The target is a CENP-V/GFA domain-containing protein.

Target sequence: MKGQCLCGKTHFEAEILNSDVHVCHCTMCRIHTSGVIMTLDIVPKSLNFTANSALKIYDSSEWGERGFCSECGTSLFWRMKNNEYCNVNVFALDLPETDLHLDSEIYIDHKPEFYAFKNHTKQMTEAEVLQLFNENE

Starting minibinder sequence: MNAKAKKVLRKMLKMLEEADVKSPEDLERVMKRILRMVRREFRGDTSADAFYIKGFVYSVLISGSATKETVIEKIKELIKQ

Computed backbone of the complex, before any changes:
Amino acid sequence: MKGQCLCGKTHFEAEILNSDVHVCHCTMCRIHTSGVIMTLDIVPKSLNFTANSALKIYDSSEWGERGFCSECGTSLFWRMKNNEYCNVNVFALDLPETDLHLDSEIYIDHKPEFYAFKNHTKQMTEAEVLQLFNENE
Amino acid sequence: MNAKAKKVLRKMLKMLEEADVKSPEDLERVMKRILRMVRREFRGDTSADAFYIKGFVYSVLISGSATKETVIEKIKELIKQ
């Protein structure tokens, strides 16, 4: 699977695990994107940048880091520093949208009241997410 | 999938087949047990197959559409590869 940023200076390849789209409502994701981020899960370490001169990686927390294009600002990926989980911006991928479905919303307890999706989704709170990604066991 | 990865996949399959899954919460419980086992089996393992299996288990835990049956079918497909 191939993908790129808005301006075309950053290109990557990744192996997707499935077509389930996840939304993150956390404060960092909303600040970083001015919206919500919609992602697909990829095989960890399958993310390979084929053009990376504008790629920047931001060390956003103890657990994770974020990649983006420094020329156009496109948010590209989030990954755990231990490499056990990685996702990519679904809209940066070169794939048919007809295969995608909105499947889950994480950090639902951080979602502002002024918006909501009509879709029926699995919803996870911050506490539920942190339980899955607990450090070292 | 390499031989070690297939051995781990067969353990996952057995754990799922033996689990009494009547609700999404039941699936989550067995998949959390599977995650702990998978992380232990692949500690220090840098193979592509090890990362695939870990990512797959996390993806199931986040999924709103996964069922015992769909997870079992995917594991069987991976074993054949």

All structures and binding outcomes here are predictions drawn from modeled interfaces, and none has been measured.

Predicted binding with R43K holds. The binder's Arg43 lies in a loop and has no lasting contact with the target, and neither does lysine. The swap keeps a positive charge at a position that appears to contribute little. The starting design remains the parent, the best design so far and the one on which the next swap is made.

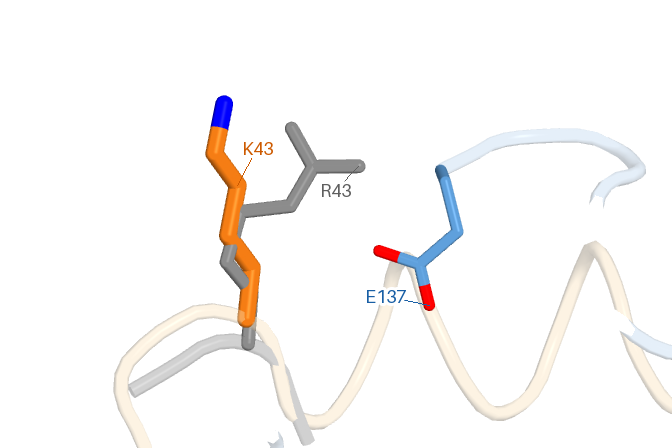
R43K near target Glu137, with the old side chain in gray, the new one in orange and target residues in blue. In every panel, a dashed line is a polar contact in that particular model; the text counts only contacts that most of the models share.

Y58H against the parent is a tie in predicted binding. Tyr58, on the binder's helix 3, hydrogen-bonds to target Glu84 and rests against Glu84, Tyr85, Leu132 and Phe133. The smaller histidine keeps only the Glu84 interactions. A new salt bridge between binder Arg36 and target Glu135 may offset the lost packing. The parent keeps Tyr58.

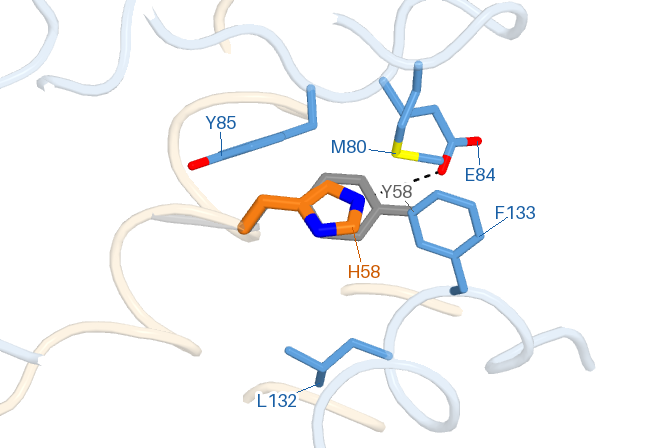
Y58H with target Met80, Glu84, Tyr85, Leu132 and Phe133.

With K32T and Y52H, the binder is predicted to bind the target more avidly. On helix 2, Lys32 only grazes target Gln131 and Leu132, and threonine makes no persistent contact. On helix 3, Tyr52 lies against target Leu17 and Val43, whereas histidine retains Val43 alone. The neighboring binder residue Phe51 gains contact with target Glu84, which may reflect a better seating of the helix. This design cannot separate the two swaps, and both enter the new parent.

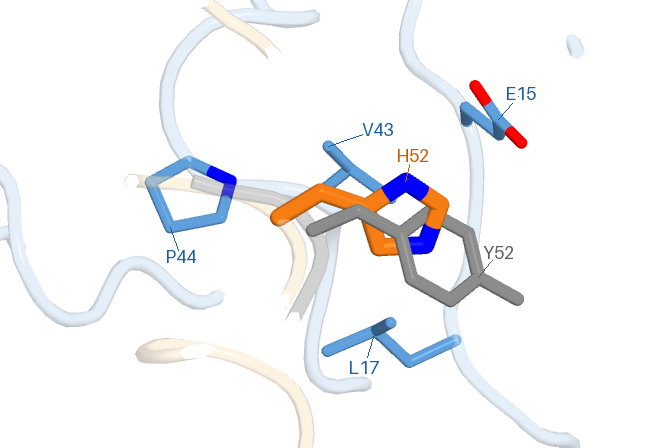
Y52H with target Glu15, Leu17, Val43 and Pro44.

When I62L is introduced into the parent, predicted binding holds steady. Ile62, on helix 3, touches target His22, Tyr85 and Phe133, and makes a backbone hydrogen bond to Ser104. Leucine trades His22 for Leu132 and preserves the rest. Either branched aliphatic side chain seems to suit this largely hydrophobic site, and Ile62 stays.

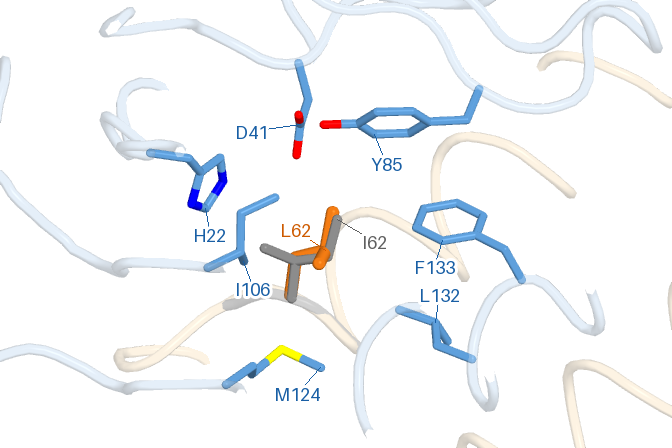
I62L with target His22, Asp41, Tyr85, Ile106, Met124, Leu132 and Phe133.

For F51Y, the computed effect on binding is flat. Both rings sit against target Lys45, Asn83 and Glu84. Although these neighbors are polar, the added hydroxyl forms no hydrogen bond with them, which may explain why it brings no benefit. The swap is not kept.

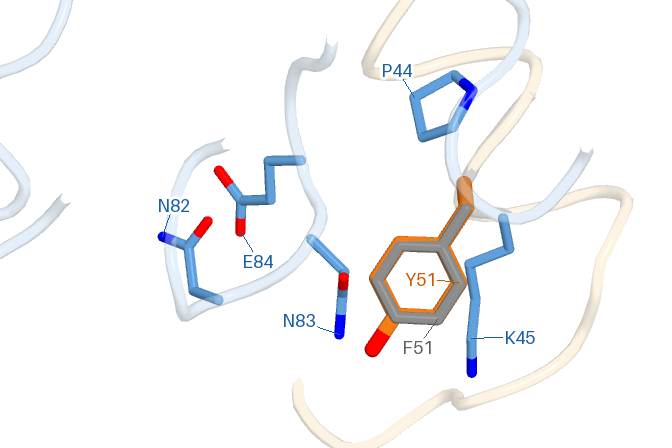
F51Y with target Pro44, Lys45, Asn82, Asn83 and Glu84.

The modeled interaction between the target and the F51L variant benefits. Leucine meets the same target residues as phenylalanine: Lys45, Asn83 and Glu84. Elsewhere, binder Arg39 exchanges its salt bridge with target Glu84 for a hydrogen bond to the Leu132 backbone, and binder Ile62 gains contact with Leu132. A smaller, nonaromatic side chain may let the binder settle more favorably against the target. This design becomes the parent.

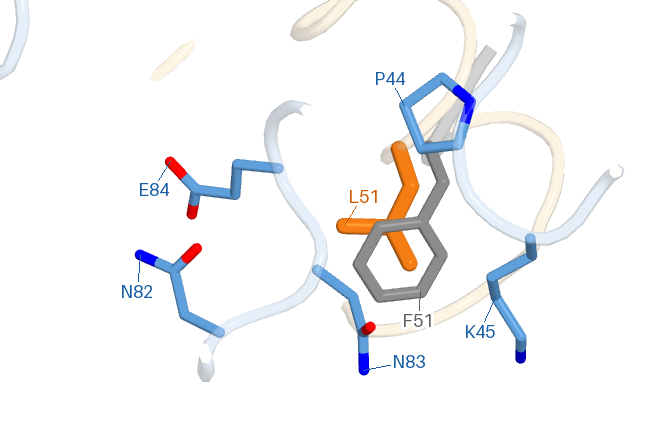
F51L with target Pro44, Lys45, Asn82, Asn83 and Glu84.

With K54E and Y58F, predicted binding worsens sharply. In the parent, Lys54 on helix 3 forms a salt bridge with target Glu84, and Tyr58, one turn along, hydrogen-bonds to the same residue. The variant cannot be placed reliably on the target, so its contacts are unknown. Glutamate would set like charges side by side, and phenylalanine lacks the hydrogen-bonding hydroxyl. Either change could contribute, and neither is kept.

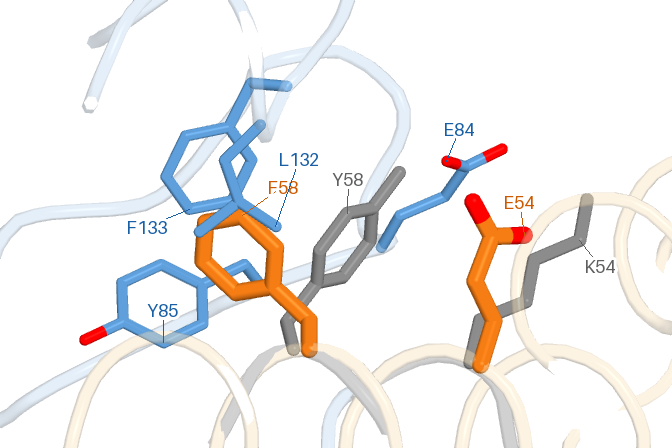
K54E and Y58F, laid onto the parent's pose, with target Glu84, Tyr85, Leu132 and Phe133.

Comparing K54H and Y58N with the parent gives a large predicted advantage to the parent. Again, no dependable bound arrangement emerges. Histidine is mostly neutral and would be a poor substitute for Lys54 in the salt bridge to target Glu84, while asparagine is probably too short to cover the surface that Tyr58 does. Because Y58H alone is tolerated in the starting design, position 54 is a plausible source of the loss, but it is not isolated. Both swaps are discarded.

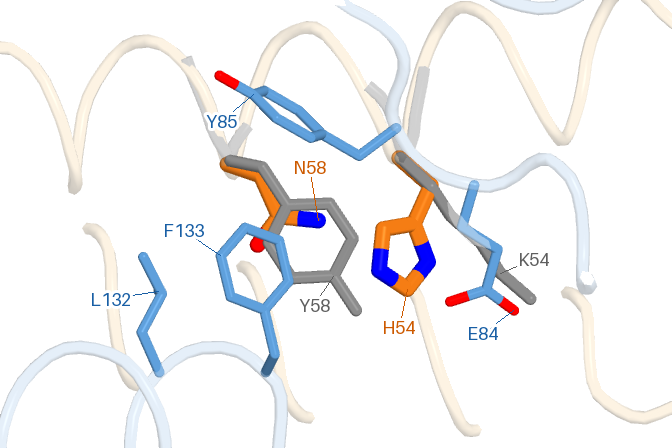
K54H and Y58N, laid onto the parent's pose, with target Glu84, Tyr85, Leu132 and Phe133.

With S59A, the binder is expected to bind the target less avidly. Ser59, on helix 3, hydrogen-bonds to target Asn18 and Asp41. Alanine still touches Asp41 and adds contact with Leu17, but it has no hydroxyl and loses the hydrogen bonds. The added nonpolar contact apparently does not compensate for leaving these polar groups without their partner. Ser59 is retained.

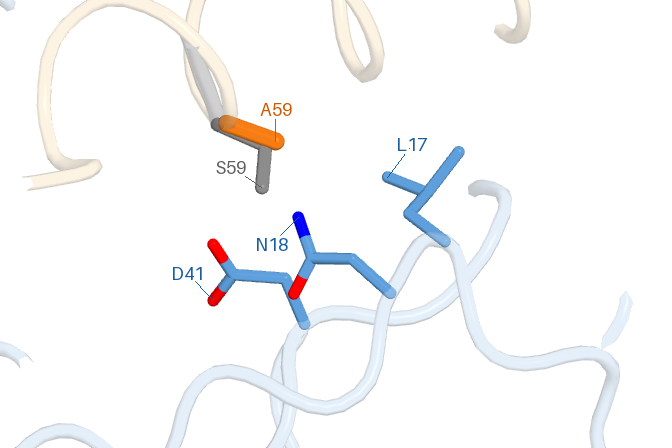
S59A with target Leu17, Asn18 and Asp41.

When S59G and G64N are introduced together, predicted binding declines steeply, and the complex cannot be modeled with confidence. Glycine removes the Ser59 hydroxyl and tends to weaken helices. Binder Gly64, in the loop after helix 3, makes a backbone hydrogen bond to target Asp103 in the parent, and a side chain here might crowd or reshape that loop. The share of each swap is unresolved, and the parent stands.

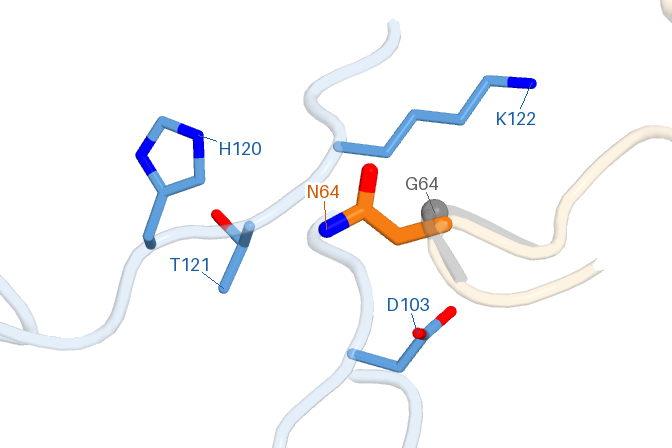
G64N with target Asp103, His120, Thr121 and Lys122.

For the reversion H52Y, the computed outcome is negative for binding. Tyrosine regains contact with target Leu17 while keeping Val43, so the contacts alone do not explain the loss. The larger ring may hold helix 3 in a less favorable position. This single swap supports a real contribution from His52 to the earlier paired gain, and histidine stays.

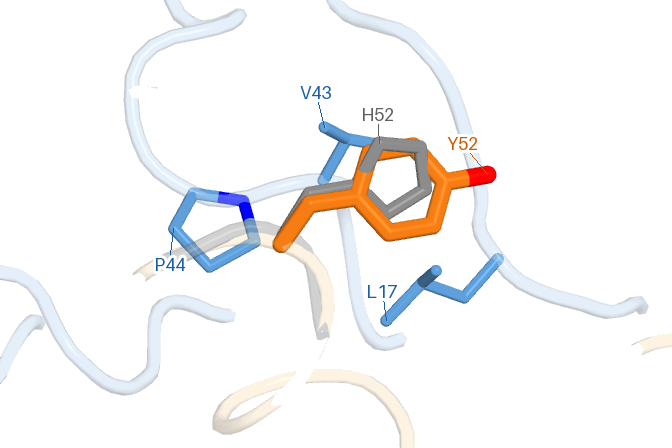
H52Y with target Leu17, Val43 and Pro44.

With S23T and G55S, the predicted interaction with the target benefits. Binder position 23 lies in a loop and has no stable target contact as either serine or threonine. Gly55, on helix 3, only brushes target Leu17, Pro44 and Glu84, whereas serine sits firmly against Pro44. Binder Ala48 also gains contact with target Lys45. Filling a small gap beside Pro44 is a reasonable explanation, although an indirect effect of Thr23 cannot be excluded. Both swaps pass into the new parent.

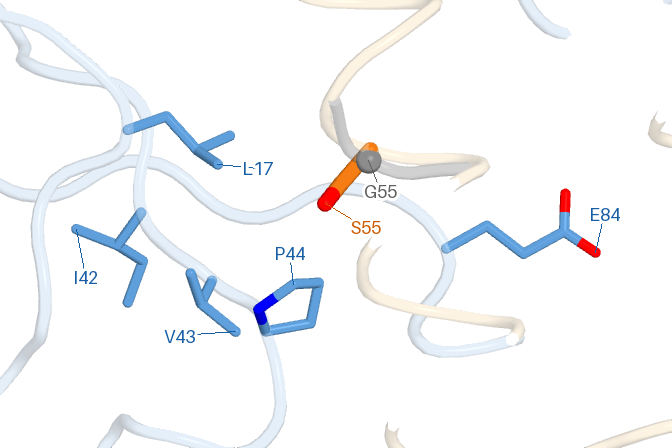
G55S with target Leu17, Ile42, Val43, Pro44 and Glu84.

Modeled binding with R39K holds. Arg39, on helix 2, hydrogen-bonds to the backbone of target Leu132. Lysine loses that bond and makes only glancing contact with Glu84 and residues near the target's C terminus. The bond therefore seems dispensable, at least while a positive charge remains near this acidic region. The parent keeps Arg39.

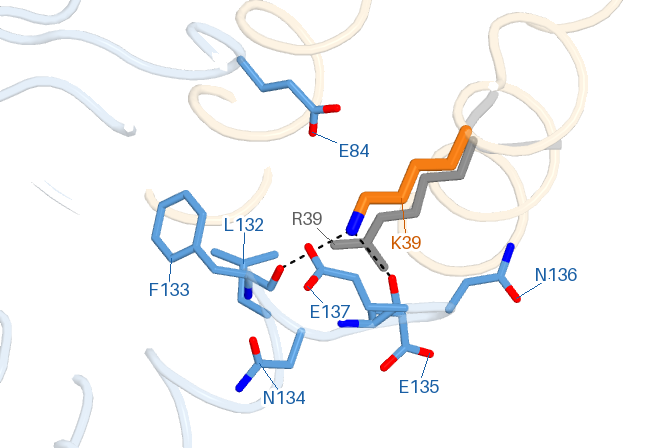
R39K with target Glu84, Leu132, Phe133, Asn134, Glu135, Asn136 and Glu137.

Setting L51M and I62Q against the parent gives the parent a wide advantage in predicted binding. Met51 keeps target Lys45 and Asn83 but loses Glu84. Gln62 leaves target His22 and Tyr85, keeps Leu132 and reaches Met124. Binder Arg39 gains a salt bridge with target Glu137, which does not rescue the design. A polar amide probably fits poorly where isoleucine and leucine both serve, but methionine may share the cost. Neither swap is carried forward.

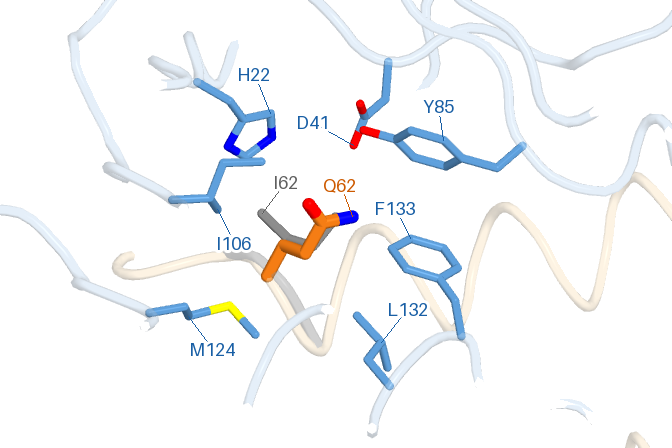
I62Q with target His22, Asp41, Tyr85, Ile106, Met124, Leu132 and Phe133.

With the reversion T32K, the binder is expected to bind the target just as before. Neither side chain at this helix 2 position engages the target consistently. Together with the H52Y result, this points to Y52H as the source of the gain when the two positions change together. Thr32 remains in the parent.

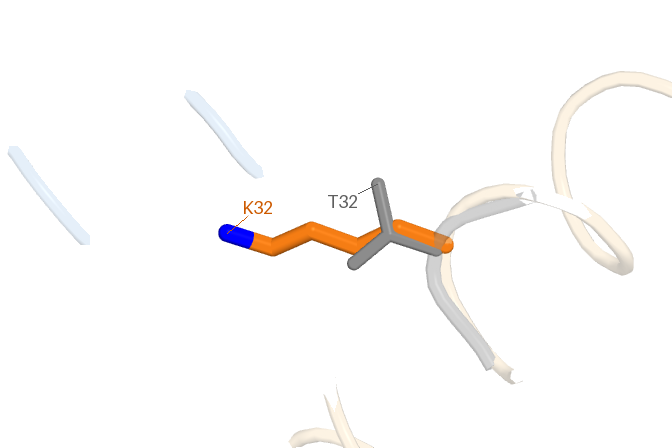
T32K, with no target residue close enough to be drawn.

When R39K and L61I are introduced into the parent, computed binding holds steady. Lys39 again gives up the hydrogen bond to target Leu132, and here it lies against Glu137. At the end of helix 3, Ile61 preserves both the backbone hydrogen bond to target Lys122 and the contact with Leu132, as suits a conservative swap. Binder Glu28 gains a salt bridge with target Lys122, and binder Ser63 a hydrogen bond to target Asp103, without net benefit. The parent is unchanged.

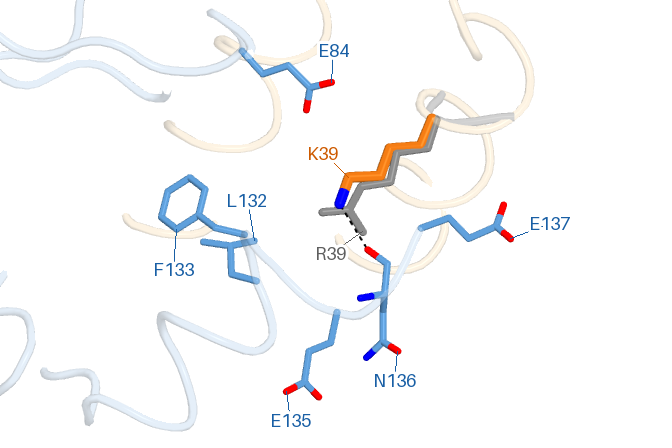
R39K with target Glu84, Leu132, Phe133, Glu135, Asn136 and Glu137.

For Y58K and S59I, the computed outcome is strongly negative for binding. Lys58 forms a salt bridge with target Glu84 and still touches Phe133, but loses Tyr85 and Leu132. Ile59 contacts target Leu17, Asp41 and Tyr85, but cannot make the serine's hydrogen bonds. Binder Ile62 shifts from target Tyr85 and Leu132 to Met124, and binder Ala48 loses target Lys45. These changes suggest that helix 3 is displaced, though neither swap can be singled out. Both are dropped.

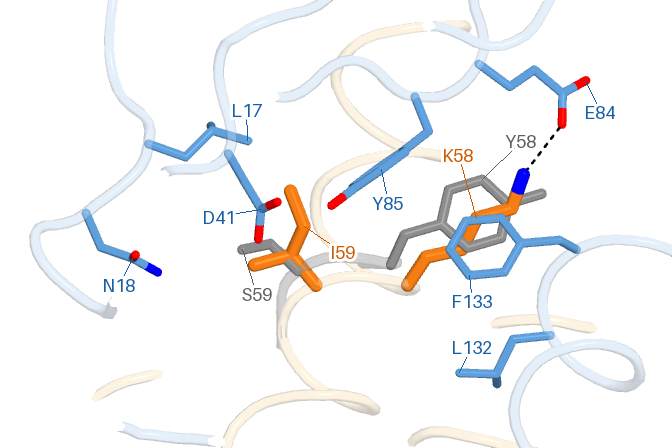
Y58K and S59I with target Leu17, Asn18, Asp41, Glu84, Tyr85, Leu132 and Phe133.

The predicted interaction between the target and the K80A variant is unaffected. Binder position 80 is on helix 4, and neither lysine nor alanine has a sustained target contact there, consistent with a charge that plays no part in the interface. The swap is not adopted.

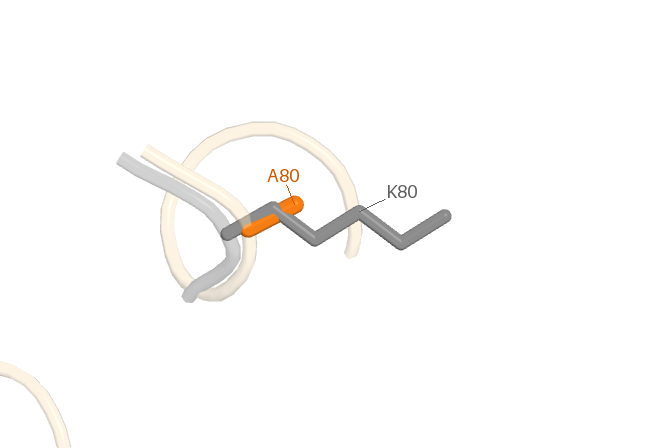
K80A, with no target residue close enough to be drawn.

The best design overall carries S23T, K32T, F51L, Y52H and G55S. Its interface is modeled with confidence, and it is predicted to bind far better than the starting design.

Final sequence: MNAKAKKVLRKMLKMLEEADVKTPEDLERVMTRILRMVRREFRGDTSADALHIKSFVYSVLISGSATKETVIEKIKELIKQ

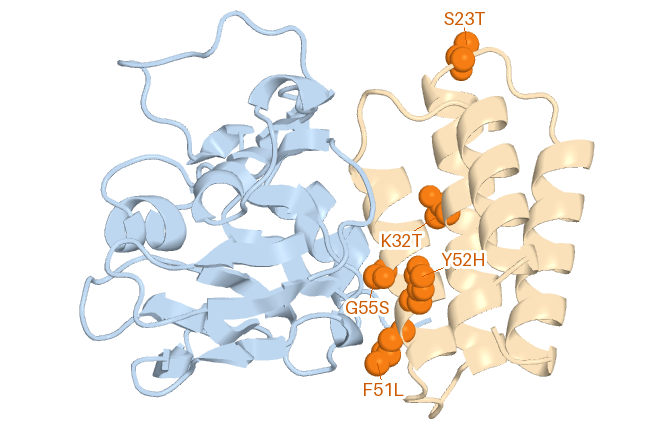
The final complex, with the target in pale blue, the binder in pale orange and the side chains that differ from the start as orange spheres.

The predictions favor an interface carried by the binder's helix 3 and the loop after it. Toward the start of that helix, side chains of modest size do best: leucine rather than phenylalanine or tyrosine at 51, against target Lys45, Asn83 and Glu84, and histidine rather than tyrosine at 52, against target Val43. Serine at 55 fits beside target Pro44, although its benefit is seen only together with S23T.

In the middle of the helix, the favored side chains complement the target's acidic residues. Target Glu84 pairs with a positive charge at 54 and a hydrogen-bonding ring at 58, either tyrosine or, in the starting design, histidine. Target Asn18 and Asp41 call for the small hydroxyl-bearing serine at 59. At the helix end, leucine or isoleucine suits positions 61 and 62, near target Leu132 and Tyr85. In the loop, binder Ser63 hydrogen-bonds to target Asp20, and binder Gly64 and Ser65 to target Asp103. Binder position 39 accepts arginine or lysine, and the swaps at 32, 43 and 80 make little difference on their own.

The clearest changes to avoid are aromatic bulk at 51, tyrosine at 52 and loss of the hydroxyl at 59. On the weaker evidence of paired swaps, the predictions also disfavor stripping Glu84 of its partners at 54 and 58, placing a polar amide at 62 and replacing Gly64.